Interviewer: The target is a DUF1190 domain-containing protein from Hyphomicrobium.

Its sequence is: MRTIALFGILSAAVALAGCGNSAAPAAPKAKAETGIFISSGDCASRQKLTIDECGQAIDKAVALHQSRAPSYNSLAACAAVEGPDRCAKGVDGNYQPKLQAFLITFSQPPSAVPLYATSDGSSGFKGLDKQNFGLKDVSNTFSESAEALAHENARLAKKS

The starting minibinder is: NEEEENLKIRKMLLGKLYKSMLKQGKYIKKKLKEAGDNSEEELIKAVRKRGRKFFKYFIKEFRQMLGSSKVLEKPDKEELFEKVLEKVLKKVLQ

Computed backbone of the complex, before any changes:
Amino acid sequence: MRTIALFGILSAAVALAGCGNSAAPAAPKAKAETGIFISSGDCASRQKLTIDECGQAIDKAVALHQSRAPSYNSLAACAAVEGPDRCAKGVDGNYQPKLQAFLITFSQPPSAVPLYATSDGSSGFKGLDKQNFGLKDVSNTFSESAEALAHENARLAKKS
Amino acid sequence: NEEEENLKIRKMLLGKLYKSMLKQGKYIKKKLKEAGDNSEEELIKAVRKRGRKFFKYFIKEFRQMLGSSKVLEKPDKEELFEKVLEKVLKKVLQ
Repeated sequence: MRTIALFGILSAAVALAGCGNSAAPAAPKAKAETGIFISSGDCASRQKLTIDECGQAIDKAVALHQSRAPSYNSLAACAAVEGPDRCAKGVDGNYQPKLQAFLITFSQPPSAVPLYATSDGSSGFKGLDKQNFGLKDVSNTFSESAEALAHENARLAKKS
Repeated sequence: NEEEENLKIRKMLLGKLYKSMLKQGKYIKKKLKEAGDNSEEELIKAVRKRGRKFFKYFIKEFRQMLGSSKVLEKPDKEELFEKVLEKVLKKVLQ
């Protein structure tokens, strides 16, 4: 009888009881699940992360947006590149593309990157490197709220 | 036109705040019931506490997404929170 095996089983059971926010070492980076959300509350409603985990990940995405999104000296310069109604004034007085949504990775700790309205009126979002996250691409998991925002953005683009 | 479109976006986001808080309220009710806690007072207290966290993140993030938007710049945040919370509790306590 291997007493070590029984102890190992109990240890594994205890680790499983510590749900996703317990600080256990994360599994290697195989196949981290992602989702596209518009807010921390939206993210937390998926019930895979706490509101604080969602919020902290989103704070990092906002920092990435501030430091890495294109930055323009005037609204006119920003709109000429990003499109009408696609710009917002940042804390430094410069203009950047409007931050719309977040691609969140359910890793430990979770991470997030900023997403923006598409430039061509298609349904979905674009990332910092201009990669597209299409609404019809089954590899993308949109929250109900993110899907609604993507549709609204596409509708507004057709009216301009 | 810009004000009309911002108002539509604001209403959509506020509706999503309600849905998110409602999901959390139902989850809390389930967890308390599983723990043998059927106190209405404990449920209201827990939902309010969790709702305050959601609302804080909502306001912060909403401002960031709209920039220096006039939308929600200086809302009566406490009245807005209590209104949303009341709707959530009405559904959760049914």

All structures and binding outcomes here come from prediction, with nothing measured.

The first candidate combines Y57N and M65I. What do those binder residues touch?

Designer: Both sit in helix 2. Tyr57 lies against the target's Ser40, Ile51, Asp52 and Gly55 and hydrogen-bonds to Asp52, while Met65 meets target Gln100. The pair is computed to be strongly unfavorable, with no reliable bound arrangement. Losing the large ring may be the cause, but the mutations aren't separated. The starting design remains the template, the best so far, on which each candidate is built.

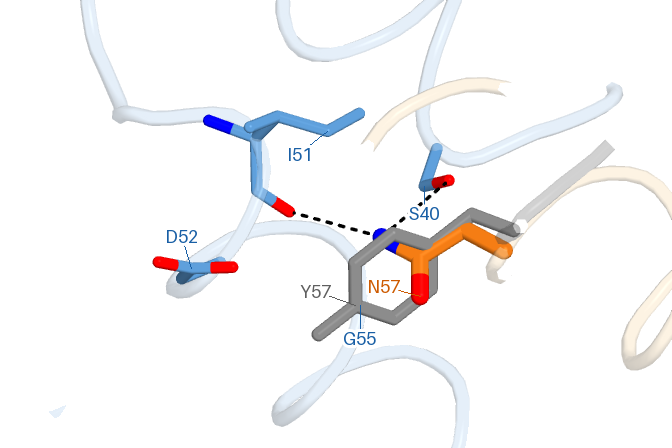
Y57N, with the old side chain in gray, the new one in orange, and target Ser40, Ile51, Asp52 and Gly55 in blue. Here and below, any dashes link polar atoms that lie close in one sampled model; the text counts only contacts that most of the models share.

Interviewer: What about M12V, in helix 1?

Designer: Met12 has no consistent contact with the target, and the mutation is computed to be neutral. Valine makes none either, which probably explains the indifference. The template stays.

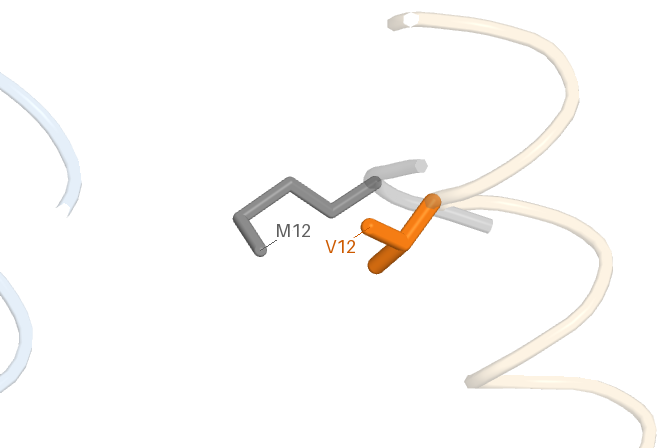
M12V, with the old binder overlaid on the new pose and no target residue near enough to draw.

Interviewer: And Y27E with E61S?

Designer: Tyr27, in helix 1, rests on target Gln47. Glu61, in helix 2, contacts the target's Ser39, Ser40 and Ile58, hydrogen-bonding to both the backbone and side chain of Ser40. This candidate is computed to be very unfavorable and cannot be placed with confidence. Serine may be too short for those bonds, though either mutation could contribute.

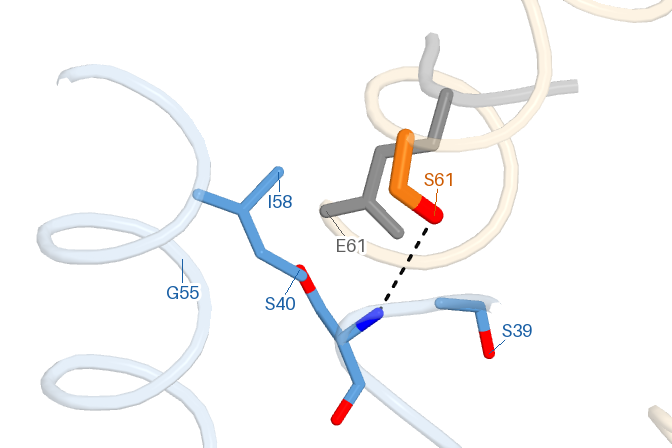
E61S beside target Ser39, Ser40, Gly55 and Ile58.

Interviewer: How do K60H and M65L fare?

Designer: In helix 2, Lys60 forms a salt bridge with target Asp59, and Met65 touches target Gln100. Changing both is computed to be highly unfavorable, leaving the docking uncertain. Histidine, shorter and mostly uncharged, would likely weaken the bridge, and branched leucine may fit less well than flexible methionine. Their shares are unknown.

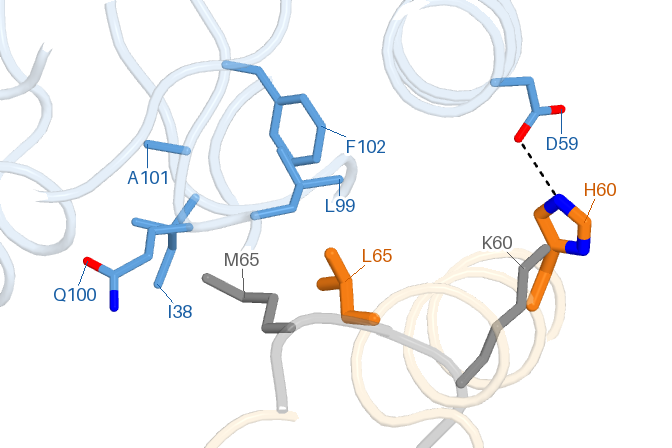
M65L and K60H with target Ile38, Asp59, Leu99, Gln100, Ala101 and Phe102.

Interviewer: What happens with K53R and F54D?

Designer: Also in helix 2, Lys53 lies along the target's Ile51 and Asp52, pairing with the latter's charge. Phe54 covers target Gly41, Ala44 and Ile51. The result is computed to be strongly unfavorable, and no dependable complex emerges. Arginine keeps the positive charge, so I suspect the aspartate on a nonpolar patch, although it isn't tested alone.

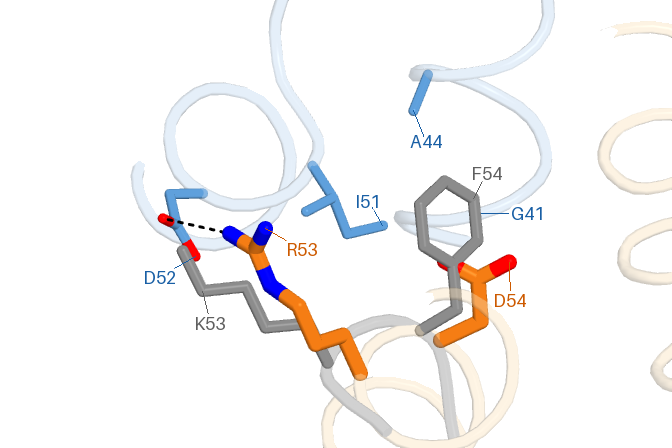
K53R and F54D near target Gly41, Ala44, Ile51 and Asp52.

Interviewer: Suppose the mutations are F54M and Y57F.

Designer: Both original rings touch target Ile51, and Tyr57 also bonds to target Asp52. Here the effect is computed to be negligible, so the template is unchanged. Met54 retains only Ile51, while Phe57 keeps tyrosine's packing without the hydrogen bond. That suggests nonpolar bulk matters more here than the hydroxyl.

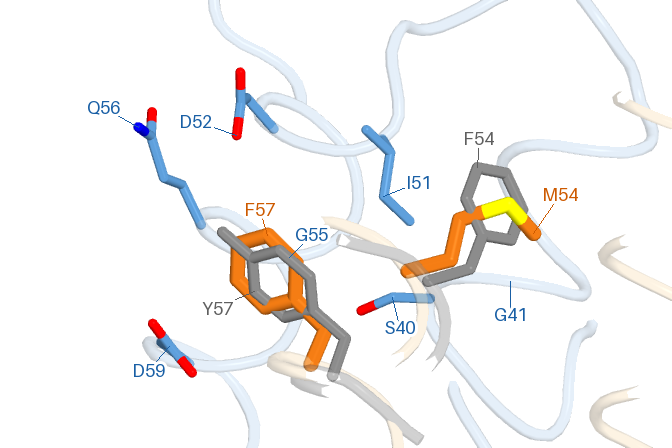
Y57F and F54M among target Ser40, Gly41, Ile51, Asp52, Gly55, Gln56 and Asp59.

Interviewer: What does E61G do by itself?

Designer: It removes the side chain that hydrogen-bonds to target Ser40, and is computed to be very unfavorable. The binder has no convincing placement. Glutamate probably anchors it to that serine, which also fits the candidate containing E61S. Glycine may loosen the helix as well.

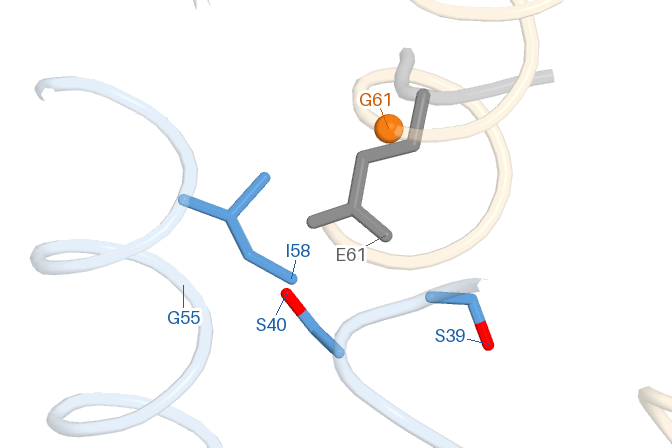
E61G overlaid on the earlier design's pose, with target Ser39, Ser40, Gly55 and Ile58.

Interviewer: How about K16F?

Designer: Lys16, in helix 1, leans on target Ser145. Its replacement is computed to be strongly favorable, and K16F enters the template. The ring keeps Ser145 and adds target Ile38 and Ala148, nonpolar surface that likely suits it better than a charged chain. Elsewhere, binder Met12 reaches target Glu152 and binder Phe62 meets target Ile38 and Ser39, though binder Ser20 loses its hydrogen bond to target Gly41.

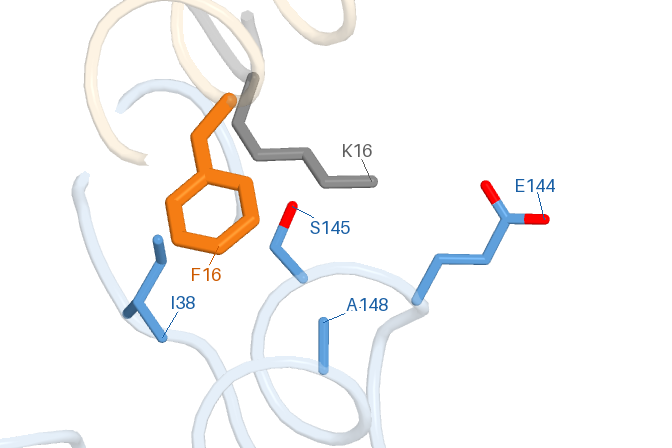
K16F with target Ile38, Glu144, Ser145 and Ala148.

Interviewer: And K53N on that template?

Designer: Lys53 supplies packing against target Ile51 and Asp52, plus the salt bridge. The mutation is computed to be unfavorable. Asparagine only grazes those residues, and the binder's Phe62 contacts disappear. A short, neutral side chain probably lacks the reach or charge useful here, so lysine stays.

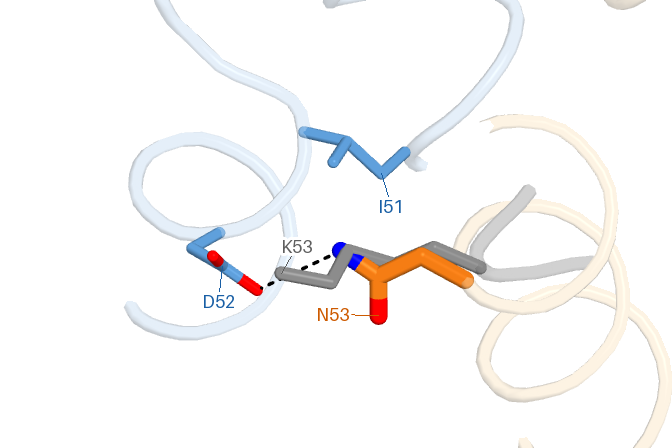
K53N beside target Ile51 and Asp52.

Interviewer: What comes of F16H?

Designer: Phe16 spans the target's Ile38, Ser145 and Ala148. Histidine in its place is computed to be unfavorable. It trades Ala148 for target Asp42 and hydrogen-bonds to target Ser39 and Ser145. Those polar contacts apparently don't compensate for giving up a larger, more hydrophobic ring.

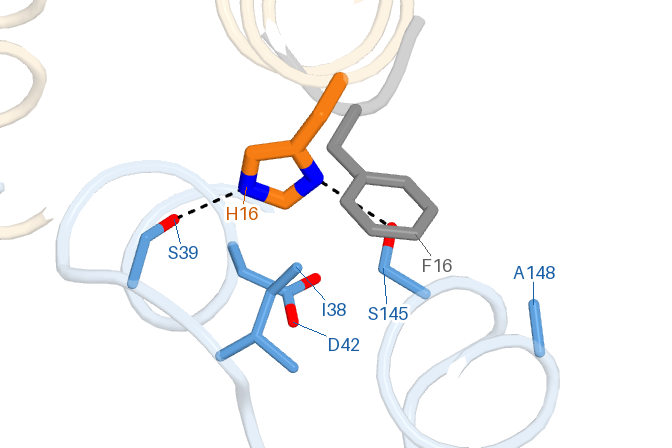
F16H among target Ile38, Ser39, Asp42, Ser145 and Ala148.

Interviewer: How does Y27N compare with the template?

Designer: Tyr27 rests on target Gln47, and replacing it is computed to be neutral, so the mutation isn't kept. Asparagine scarcely reaches Gln47, suggesting that this contact contributes little. The binder's Phe62 contacts vanish here too, so their loss is a poor explanation for the K53N result.

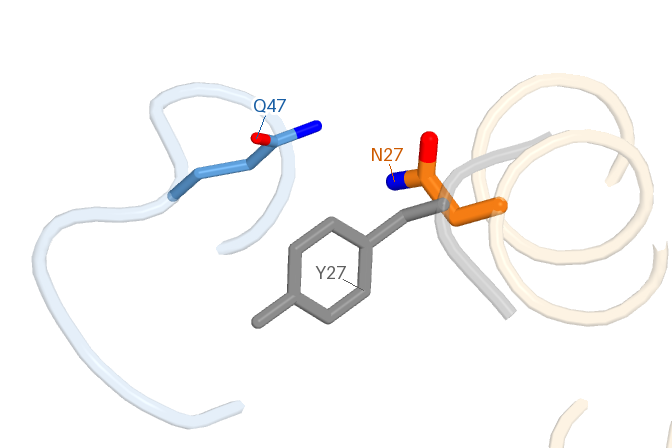
Y27N next to target Gln47.

Interviewer: What about L13R together with G67P?

Designer: Leu13, in helix 1, has no stable target contact, and Gly67, in a loop, just brushes target Ala88. The combination is computed to be highly favorable, and both join the template. Arg13 hydrogen-bonds to the backbone of target Ile38 and Gln100, and Pro67 sits against target Gly90. Binder Phe16 gains target Leu149, while binder Met65 leaves Gln100 and binder Phe62 loses its contacts. Arginine's reach toward backbone carbonyls and proline's stiffening of the loop could each help, but neither can be credited alone.

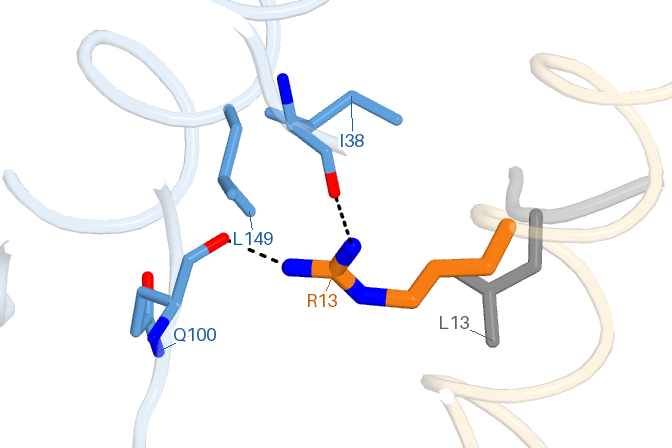
L13R with target Ile38, Gln100 and Leu149.

Interviewer: What does E5N change?

Designer: Glu5, early in helix 1, makes only glancing contact with target Leu156. The candidate is computed to be about level with the template and isn't carried forward. Asn5 settles against Leu156 and hydrogen-bonds to target Asp85, and binder Asn6 bonds to target Lys98. Such bonds may merely replace ones made with water.

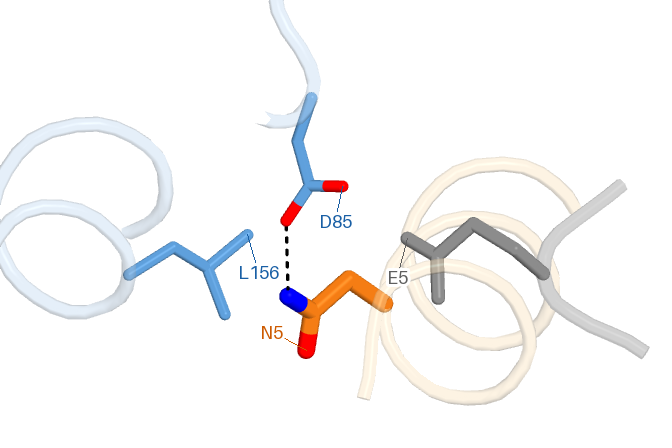
E5N, with the old binder overlaid on the new pose, near target Asp85 and Leu156.

Interviewer: And R13T with F16L?

Designer: Arg13 holds the target backbone at Ile38 and Gln100, while Phe16 covers target Ile38, Ser145, Ala148 and Leu149. Replacing both is computed to be strongly unfavorable. Thr13 makes no lasting contact and Leu16 keeps only Ile38, although binder Met65 regains Gln100. Both replacements seem too small, but their separate costs are unknown.

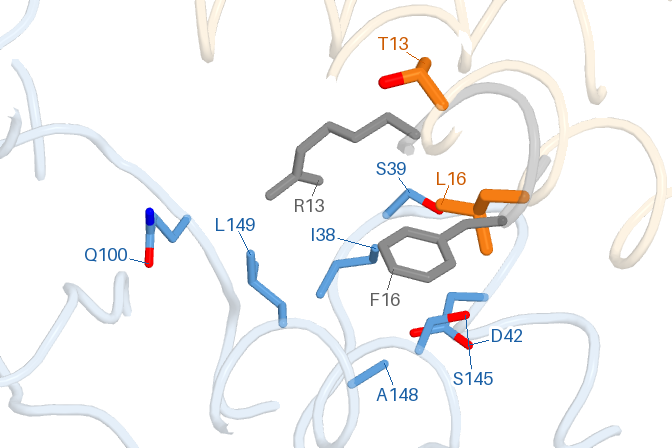
F16L and R13T with target Ile38, Ser39, Asp42, Gln100, Ser145, Ala148 and Leu149.

Interviewer: How does R50E fare?

Designer: Arg50, in helix 2, lightly skims target Ile51. The charge reversal is computed to be favorable and becomes part of the template. Glu50 hardly touches Ile51 either. Binder Gln24 gains a hydrogen bond to target Gln47, and binder Lys53 stops packing against target Asp52. These contacts don't clearly explain the gain.

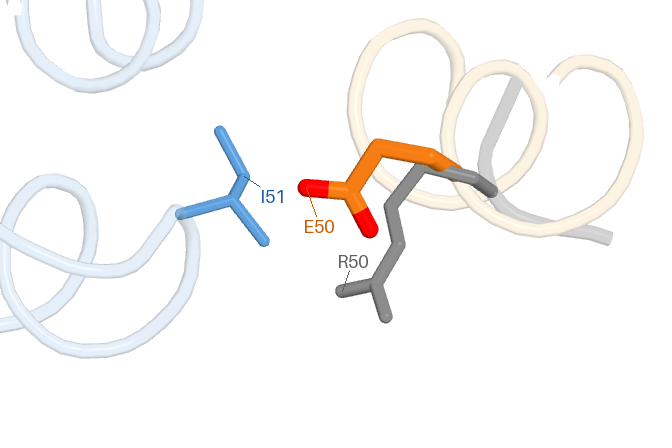
R50E beside target Ile51.

Interviewer: Which design comes out best overall?

Designer: The one carrying L13R, K16F, R50E and G67P. It is computed to be far more favorable than the start, with a confidently predicted interface.

Its sequence is: NEEEENLKIRKMRLGFLYKSMLKQGKYIKKKLKEAGDNSEEELIKAVRKEGRKFFKYFIKEFRQMLPSSKVLEKPDKEELFEKVLEKVLKKVLQ

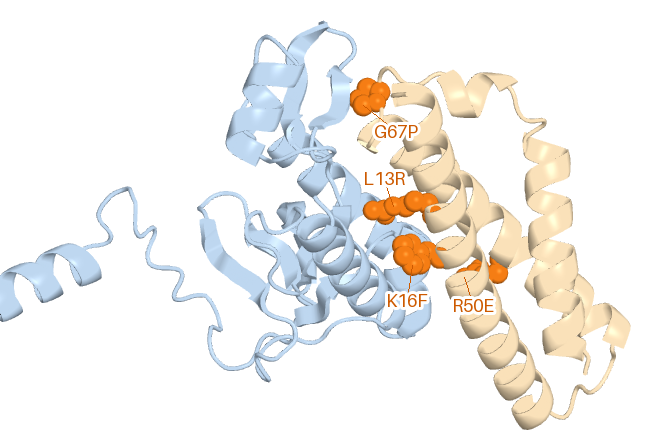
The final complex, with the target in pale blue, the binder in pale orange, and side chains that differ from the start as orange spheres.

Interviewer: So what does this target want from a binder?

Designer: On helix 1, the predictions favor a large hydrophobic ring at position 16, facing the target's Ile38, Ala148 and Leu149. They also favor Arg13, reaching the target backbone, together with Pro67 in the loop.

On helix 2, they favor Glu61 for hydrogen bonds to target Ser40, and nonpolar bulk around target Ile51, with phenylalanine or methionine at 54 and an aromatic ring at 57. Lysine is preferred to asparagine at 53, and glutamate to arginine at 50. Keeping binder Lys60 opposite target Asp59, and binder Met65 against target Leu99 and Phe102, looks prudent, though that evidence comes from paired mutations. Binder positions 5, 12 and 27 tolerate the single mutations tried.

The predictions argue against lysine or histidine at 16 and against stripping away Glu61's side chain. Less directly, they also discourage small polar or charged residues at 54 and 57. Extra hydrogen bonds alone don't ensure better predicted binding, especially when they come at the expense of hydrophobic packing.